Revising an antibody against an SCP2 domain

The target was an SCP2 sterol-binding domain-containing protein from a Chloroflexota bacterium.

Target sequence (residues unprefixed): MPRVSSVAEVFAAMPQVFVPENAAGVNAVLQFDISGEGGGQWNVTVADKQVKVAEGAAASPTMVLAIAAGDYLAMINGESNPMNLFMQGKIKLTGDMQMALKMQSMFKMA

Starting antibody Fv (heavy chain H: and light chain L:, each numbered sequentially): VH: QVKLVQSGAEVKKPGASVKVSCKASGYTITDHSTAWVRQAPGQGLEWIGEIFIQNDFTNYAQKFQGRATMTADTSTSTVYMELSSLRSEDTAVYYCARHGATDSGMDVWGQGTTVTVSS VL: DIQMTQSPSSLSASVGDRVTITCQASQDIGKFLNWYQQKPGKAPKLLIYYASKLQSGVPSRFSGSGSGTDYTFTISSLQPEDIATYYCQQNRTFNSTFGGGTKVEIK

Folding the sequences together gives this model.
């Protein structure tokens, strides 16, 4: 993924960076709660090796990822280590933790 | 001083389990993740997994998923790794190592625990 | 998992030589790459983190560079005490991986 300057650009790019080969057997709704300026809510449905990105909250997400917009952009742009953000409590994961781990392989990030 | 001290050498038969301890001193184990790495004789380093105590989260390499279990006892500042269904290929030195609090690597390592699996 | 391909698997060099070791990741790891030194019978020791940052107490003859998928570790002037095996490790993902190692000997 090229470098992005906004959170909305990340979600707009997700269909183009999706890796169907890594999503075999996946049936999940990934909720993203991005806080702060430039943030918002997105949900990403992965099923049948396909992806759909929509704005807003999902009714019954498989997992929820909560992060501040600045931290999210730094992570996507390769400027912050996701492991360190997680240890610092800047990434909050709830729901299916195994699906959260698998998400890293389903999308080509920077 | 920051230090990791591991339990002593183990000899096991195929099919058994082993539980290696890693006692930390000089820091709070909930502030750092702890990784386990093994090295078979004459071989390179192999990452087994990592425990994030503060987050109540463990993660294992695919090869060890279902066989490795990592736990912690914060009251004794000790991290454990248990490996089940042992085979001769599991003969190795097992290391615990902490990750630094920032974008550093594994900055403190235990002395290693030799596990030998033989009939 | 991200595969780390480390080259060469072994090398021999003279005291004072510049030594270069490379690691190639199977995908972009964003400089989240560490270098370790392991002497026989000892635990590994962290030398370099975040591709190029020198760990405290590590001599300045050791350095690292690189970005994306391609990373380099350099010993500017090989010393007798640098005989060891060197490993790269990526920690961009929660499933961390090591390179295969490079054994460095004095000829």
């Amino acid at each position: 993924m090229p470098r992005v300057s906004s959170v909305a650009e990340v979600f707009a790019a997700m269909p183009q960076v999706f890796v169907p080969e890594n999503a075999a057997g996946v049936n999940a709704v990934l909720q993203f709660d991005i806080s702060g300026e430039g943030g918002g809510q997105w949900n990403v449905t992965v099923a049948d090796k396909q992806v759909k990105v929509a704005e807003g909250a999902a009714a019954s997400p498989t997992m929820v990822l909560a992060i501040a917009a600045g931290d999210y952009l730094a992570m996507i742009n390769g400027e912050s280590n996701p492991m360190n953000l997680f240890m610092q409590g800047k990434i909050k994961l709830t729901g299916d933790m195994q699906m959260a781990l698998k998400m890293q392989s389903m999308f080509k990030m920077a | 001083q920051v230090k990791l001290v591991q339990s002593g050498a183990e000899v096991k038969k195929p099919g058994a389990s082993v539980k290696v301890s890693c006692k930390a001193s000089g820091y709070t184990i909930t502030d750092h993740s702890t990784a386990w790495v093994r090295q078979a004789p004459g071989q390179g380093l192999e990452w087994i997994g990592e425990i994030f105590i503060q987050n109540d989260f463990t993660n294992y390499a695919q090869k060890f998923q279902g066989r490795a279990t990592m736990t912690a006892d914060t009251s004794t500042s000790t991290v454990y790794m248990e490996l089940s269904s042992l085979r001769s290929e599991d003969t190795a030195v097992y290391y615990c190592a902490r990750h630094g609090a920032t974008d550093s690597g594994m900055d403190v390592w235990g002395q290693g625990t030799t596990v030998t699996v033989s009939s | 998992d991200i595969q780390m391909t480390q080259s060469p698997s072994s090398l021999s060099a003279s005291v004072g030589d510049r030594v270069t070791i490379t690691c190639q990741a199977s995908q972009d790891i964003g400089k989240f790459l560490n270098w370790y030194q392991q002497k026989p019978g000892k635990a590994p020791k962290l030398l370099i983190y975040y591709a190029s940052k020198l760990q405290s107490g590590v001599p300045s003859r050791f350095s690292g560079s690189g970005s994306g998928t391609d990373y380099t570790f350099t010993i500017s002037s090989l010393q007798p005490e640098d005989i060891a095996t060197y490993y790269c490790q990526q920690n961009r993902t929660f499933n961390s991986t090591f390179g295969g190692g490079t054994k460095v000997e004095i000829k």

All structures and binding effects here were computed, not measured.

1. L:Tyr50Arg was predicted to enhance affinity over the starting design, and the variant became the parent sequence. In CDR-L2, tyrosine had grazed Gly78 and Glu79, whereas arginine grazed only Glu79. Such sparse contact explained little, though a positive charge may have suited the nearby glutamate.

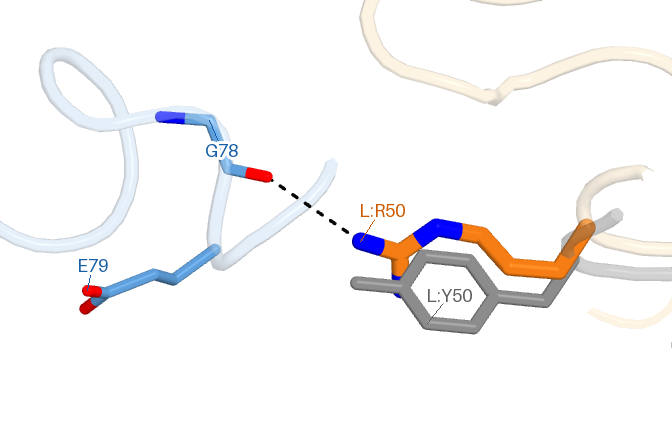
L:Tyr50Arg beside Gly78 and Glu79, with the old side chain gray, the new one orange and target residues blue. These views use one predicted model apiece and draw its polar contacts as dashes; the text goes by what most predictions agree on, which may be fewer bonds.

2. In the H:Asp103Pro and L:Thr93Ser variant, predicted recognition was poorer, so the parent stayed. The CDR-H3 aspartate had hydrogen-bonded to Asn81, and the CDR-L3 threonine had rested against Gln104. Proline lacks a polar side chain and serine lacks threonine's methyl, but the variant could not be placed reliably, leaving the cause uncertain.

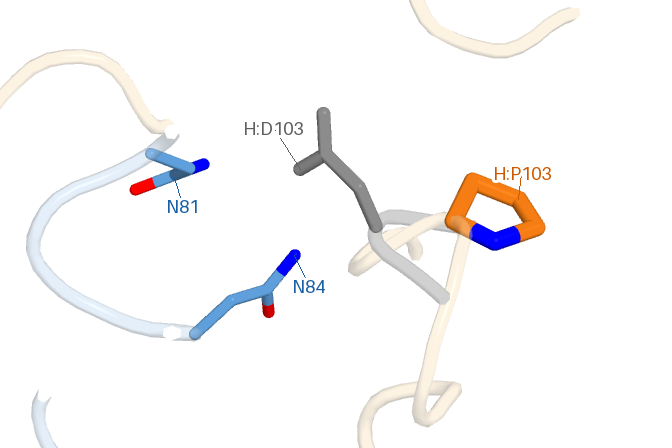
H:Asp103Pro near Asn81 and Asn84, with the variant overlaid on the earlier pose.

3. Bearing H:Asn55Val, the antibody was expected to bind far less strongly, and the replacement was dropped. This CDR-H2 asparagine had both leaned on Phe86 and hydrogen-bonded to its backbone. No dependable pose emerged, but valine's lack of a polar group may have mattered.

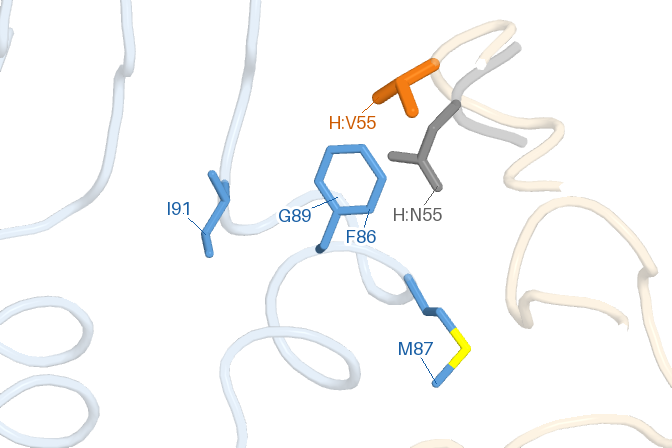
H:Asn55Val near Phe86, Met87, Gly89 and Ile91.

4. Together, H:Thr102Lys and L:Asp28Phe greatly strengthened predicted binding, and both were kept. H:102 only brushed Asn84 before and after. In CDR-L1, aspartate had skimmed Ala110, while phenylalanine lay against Lys108 and Met109. The H:Gly100 backbone also gained a hydrogen bond to Asn84. Burying an aromatic ring plausibly helped, though neither replacement was tested alone.

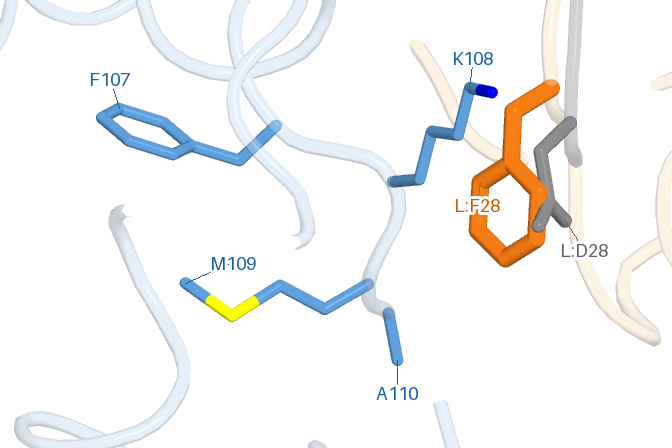
L:Asp28Phe near Phe107, Lys108, Met109 and Ala110, with the old binder overlaid on the new pose.

5. H:Asp31Leu with L:Phe32Ile was predicted to reduce affinity, and both were discarded. H:31 in CDR-H1 remained at the fringe of Met87. The CDR-L1 phenylalanine had covered Gly78, Ser80, Asn81, Pro82 and Ala110, but isoleucine reached only Ser80 and Asn81. Its branching close to the backbone may have fitted this loop poorly.

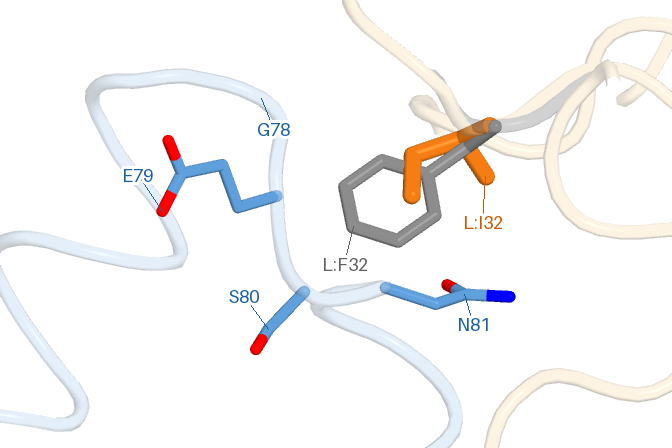
L:Phe32Ile near Gly78, Glu79, Ser80 and Asn81, with the old binder overlaid on the new pose.

6. In the H:Gly100Asn and L:Phe32Leu variant, modelled recognition improved, making it the parent sequence. Asparagine gave up glycine's backbone hydrogen bond and lightly touched Asn84 and Met87. Leucine lost Pro82 and Ala110 but, unlike isoleucine, retained Gly78 along with Ser80 and Asn81. Meanwhile H:Phe52 and H:His99 closed onto Met83, and H:Ser33 onto Met87, so better seating on the methionines may have outweighed the losses.

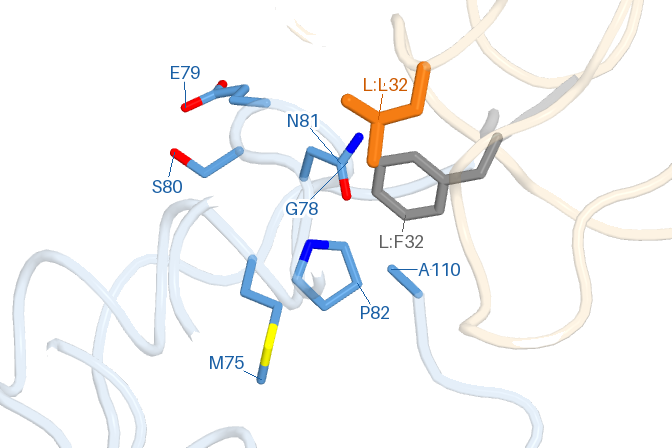
L:Phe32Leu near Met75, Gly78 through Pro82, and Ala110.

7. Carrying H:Asn55Ile and L:Thr93Pro, the antibody bound much less strongly in the prediction, and the parent stood. Isoleucine still met Phe86 but could not hydrogen-bond to it, while proline traded Gln104 for Pro82. H:Phe52 and H:Phe57 both left Phe86, suggesting a disturbed aromatic cluster.

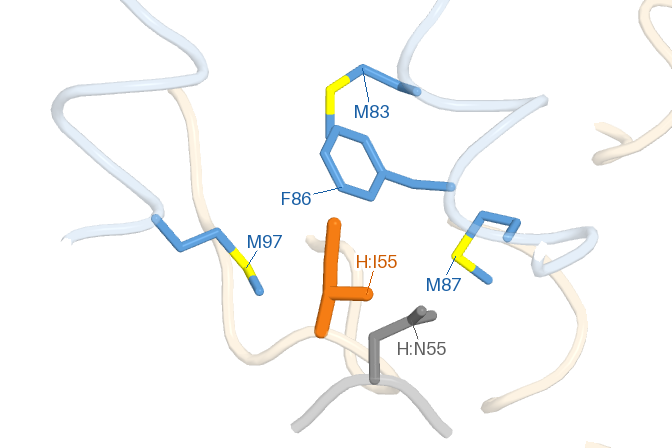
H:Asn55Ile near Met83, Phe86, Met87 and Met97.

8. L:Phe28Asp plus L:Arg92His sharply weakened computed binding, and neither was retained. The phenylalanine had by now settled against Met1, Asn77, Gly78 and Ala110, and the CDR-L3 arginine had hydrogen-bonded to the backbones of Met75, Ile76 and Met109. The variant's pose was uncertain, but its shorter side chains probably could not reproduce those interactions.

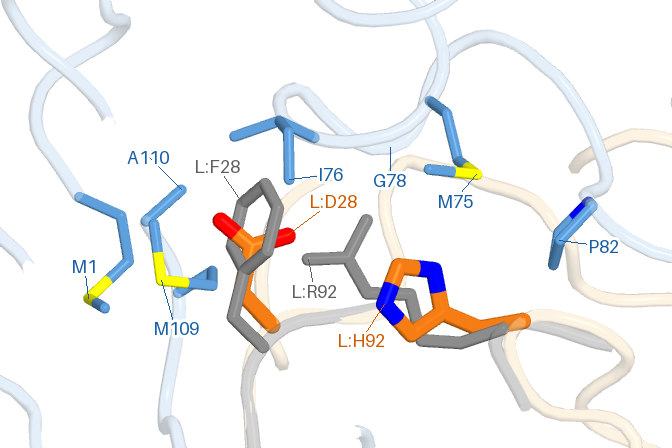
L:Arg92His and L:Phe28Asp near Met1, Met75, Ile76, Gly78, Pro82, Met109 and Ala110, with the variant overlaid on the earlier pose.

9. H:Ser33Asp with L:Gly30Pro was predicted to lower affinity, and the pair was set aside. In CDR-H1, aspartate added Met83 to serine's Met87 contact, while the CDR-L1 proline pressed on Gly78, which glycine had only skimmed. However, H:Asn55 and H:His99 lost their hydrogen bonds. A charge against two nonpolar methionines may have been costly.

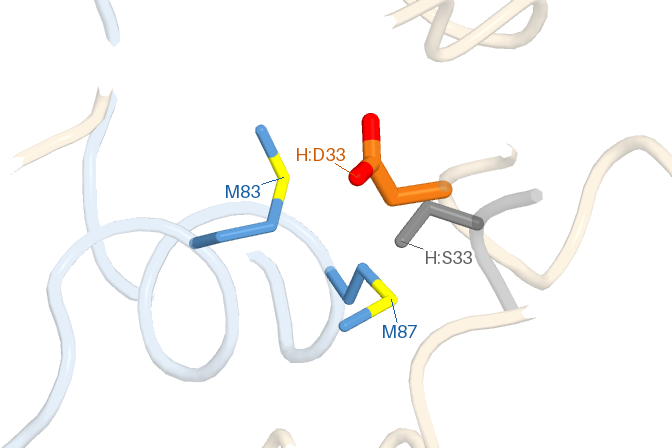
H:Ser33Asp beside Met83 and Met87.

10. In the H:Phe57Ile variant, predicted recognition was about equal to that of the parent, which stayed. Isoleucine kept this CDR-H2 position's contacts with Phe86, Met97 and Leu101 and added Met83, although H:Phe52 lost some packing and H:Asn55 its hydrogen bond. The patch seemed to accept hydrophobic bulk without a ring.

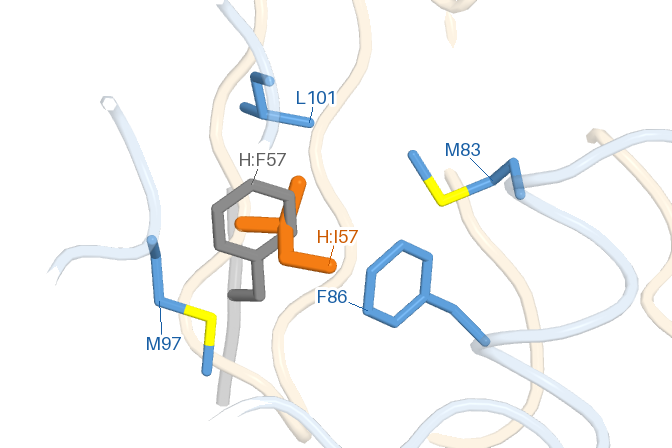
H:Phe57Ile among Met83, Phe86, Met97 and Leu101.

11. With H:Asn55Ile and L:Phe28Asp, the antibody was expected to bind less strongly, so neither carried forward. Isoleucine again touched Phe86 without a hydrogen bond, and H:Phe52 and H:Phe57 again withdrew from it. Aspartate kept only Ala110, losing Met1, Asn77 and Gly78. Either change could have been responsible.

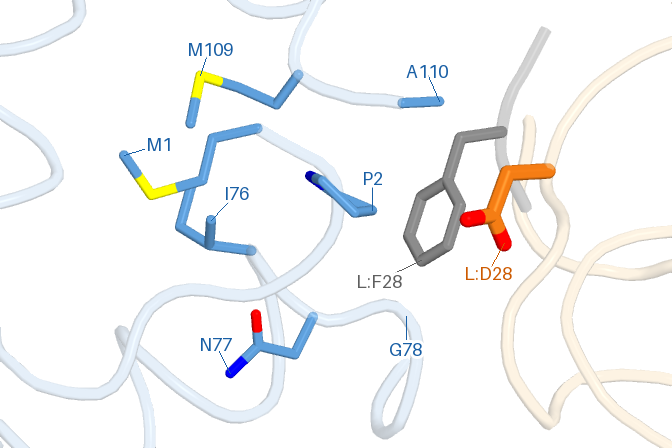
L:Phe28Asp near Met1, Pro2, Ile76, Asn77, Gly78, Met109 and Ala110.

12. H:His99Gln left predicted binding essentially as it was, and histidine was retained. It had lain against Met83 and Met87 and hydrogen-bonded to Asn84, whereas glutamine merely grazed Met87. New Met83 contacts from H:Ser33, H:Glu50 and H:Phe57 may have compensated, even with the H:Asn55 hydrogen bond gone.

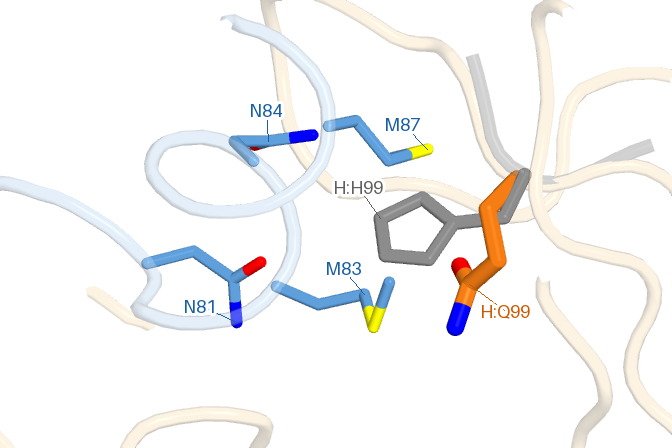
H:His99Gln near Asn81, Met83, Asn84 and Met87.

13. L:Phe28Asn with L:Asn91His was predicted to reduce affinity, leaving the parent in place. Asparagine hydrogen-bonded to the Ala110 backbone but lost the ring's other contacts. In CDR-L3, histidine kept Met83 and added a backbone hydrogen bond to Asn81. L:Arg92 shifted its bonds from Met75 and Met109 to Ala110. The new bonds apparently did not repay the losses.

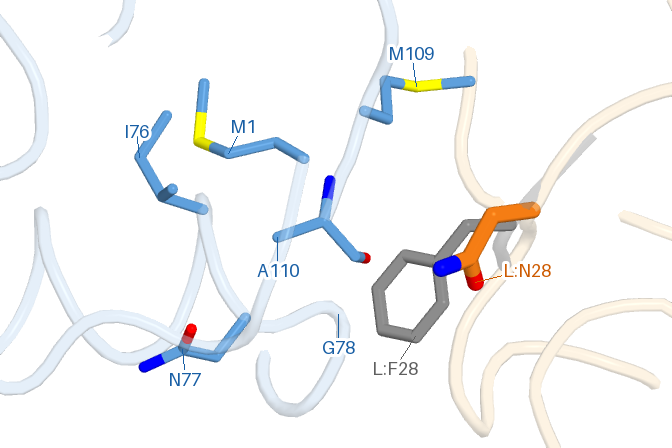
L:Phe28Asn near Met1, Ile76, Asn77, Gly78, Met109 and Ala110.

14. In the L:Arg92Val variant, computed recognition was far poorer, and arginine stayed. Valine touched Pro82, displacing L:Phe94 from it, and made none of the hydrogen bonds to Met75, Ile76 and Met109. This single replacement suggested that those backbone groups needed a long hydrogen-bond donor.

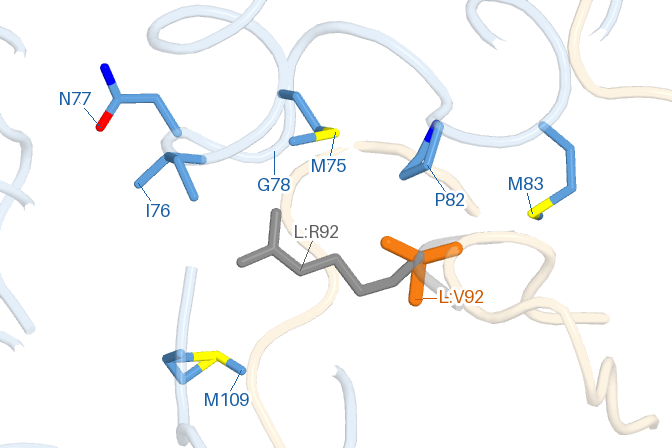
L:Arg92Val near Met75 through Gly78, Pro82, Met83 and Met109.

15. Bearing H:Asn100Ser, the antibody was modelled as binding less strongly, and the replacement was not kept. Serine still brushed Asn84 but no longer Met87. More strikingly, neighboring H:His99 lost Met83, Asn84 and Met87, so asparagine may have acted indirectly by shaping CDR-H3.

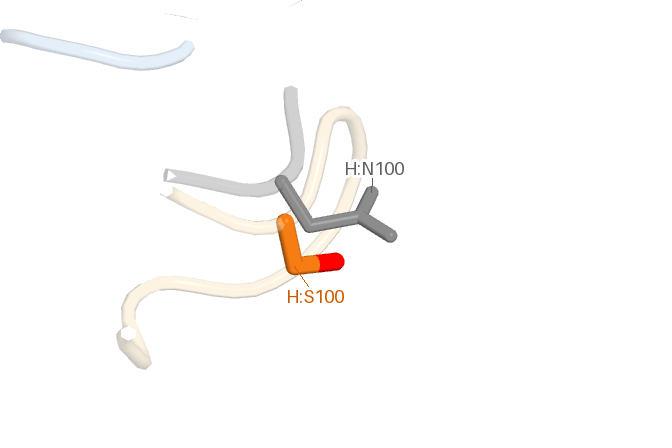
H:Asn100Ser, with no target residue close enough to draw.

16. H:Ser33Arg and H:Asn59Ser greatly weakened predicted binding, and both were dropped. Arginine added Met83 to the Met87 contact and hydrogen-bonded to Asn81 and Asn84, while H:59 in CDR-H2 lost its faint touch on Leu101. H:Asn55 lost its hydrogen bond, H:Phe57 left Met97 and H:His99 left Met83. As with aspartate, a larger, charged residue at H:33 may have crowded the site.

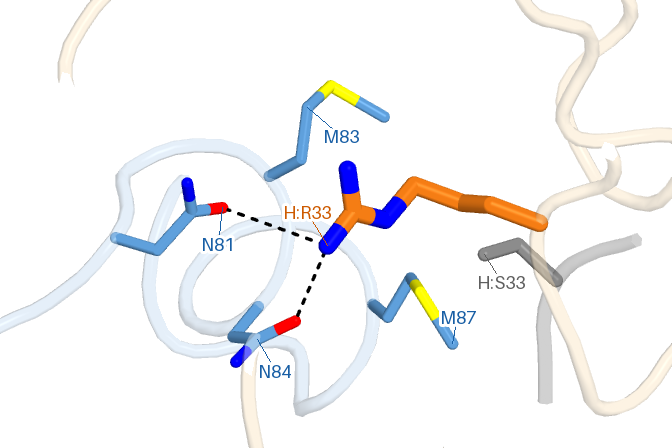
H:Ser33Arg near Asn81, Met83, Asn84 and Met87.

The best design came from step 6 and combined H:Gly100Asn, H:Thr102Lys, L:Asp28Phe, L:Phe32Leu and L:Tyr50Arg. It was predicted to bind far better than the start, with a confidently modelled interface.

Final sequence: VH: QVKLVQSGAEVKKPGASVKVSCKASGYTITDHSTAWVRQAPGQGLEWIGEIFIQNDFTNYAQKFQGRATMTADTSTSTVYMELSSLRSEDTAVYYCARHNAKDSGMDVWGQGTTVTVSS VL: DIQMTQSPSSLSASVGDRVTITCQASQFIGKLLNWYQQKPGKAPKLLIYRASKLQSGVPSRFSGSGSGTDYTFTISSLQPEDIATYYCQQNRTFNSTFGGGTKVEIK

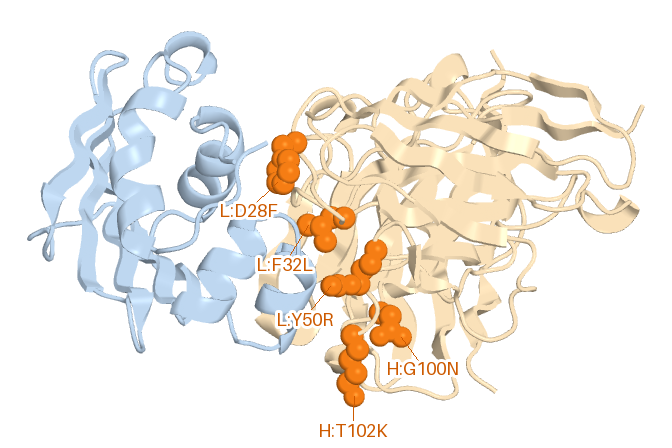
The final complex, with the target pale blue, the binder pale orange and side chains that differ from the start as orange spheres.

The predictions favored hydrophobic cover over the target's Met83, Phe86, Met87, Met97 and Leu101, supplied chiefly by H:Phe52, H:Phe57 and L:Phe94. They also favored a small, neutral H:Ser33, polar H:Asn55 beside the Phe86 backbone, and H:Asn100 in CDR-H3. Isoleucine at H:57 and glutamine at H:99 were tolerated.

In the light chain, the clearest preference was for L:Arg92 reaching the backbones of Met75, Ile76 and Met109. L:Arg50 suited Glu79, ending up hydrogen-bonded to its backbone. Aromatic L:Phe28 near the target's termini and L:Leu32 along Gly78, Ser80 and Asn81 were favored too, though only ever tested alongside other replacements.

The predictions argued against shortening L:92, putting branched hydrophobic residues at H:55 or using serine at H:100. More tentatively, they disfavored charges at H:33, small polar residues at L:28, and new contacts gained by unsettling established ones.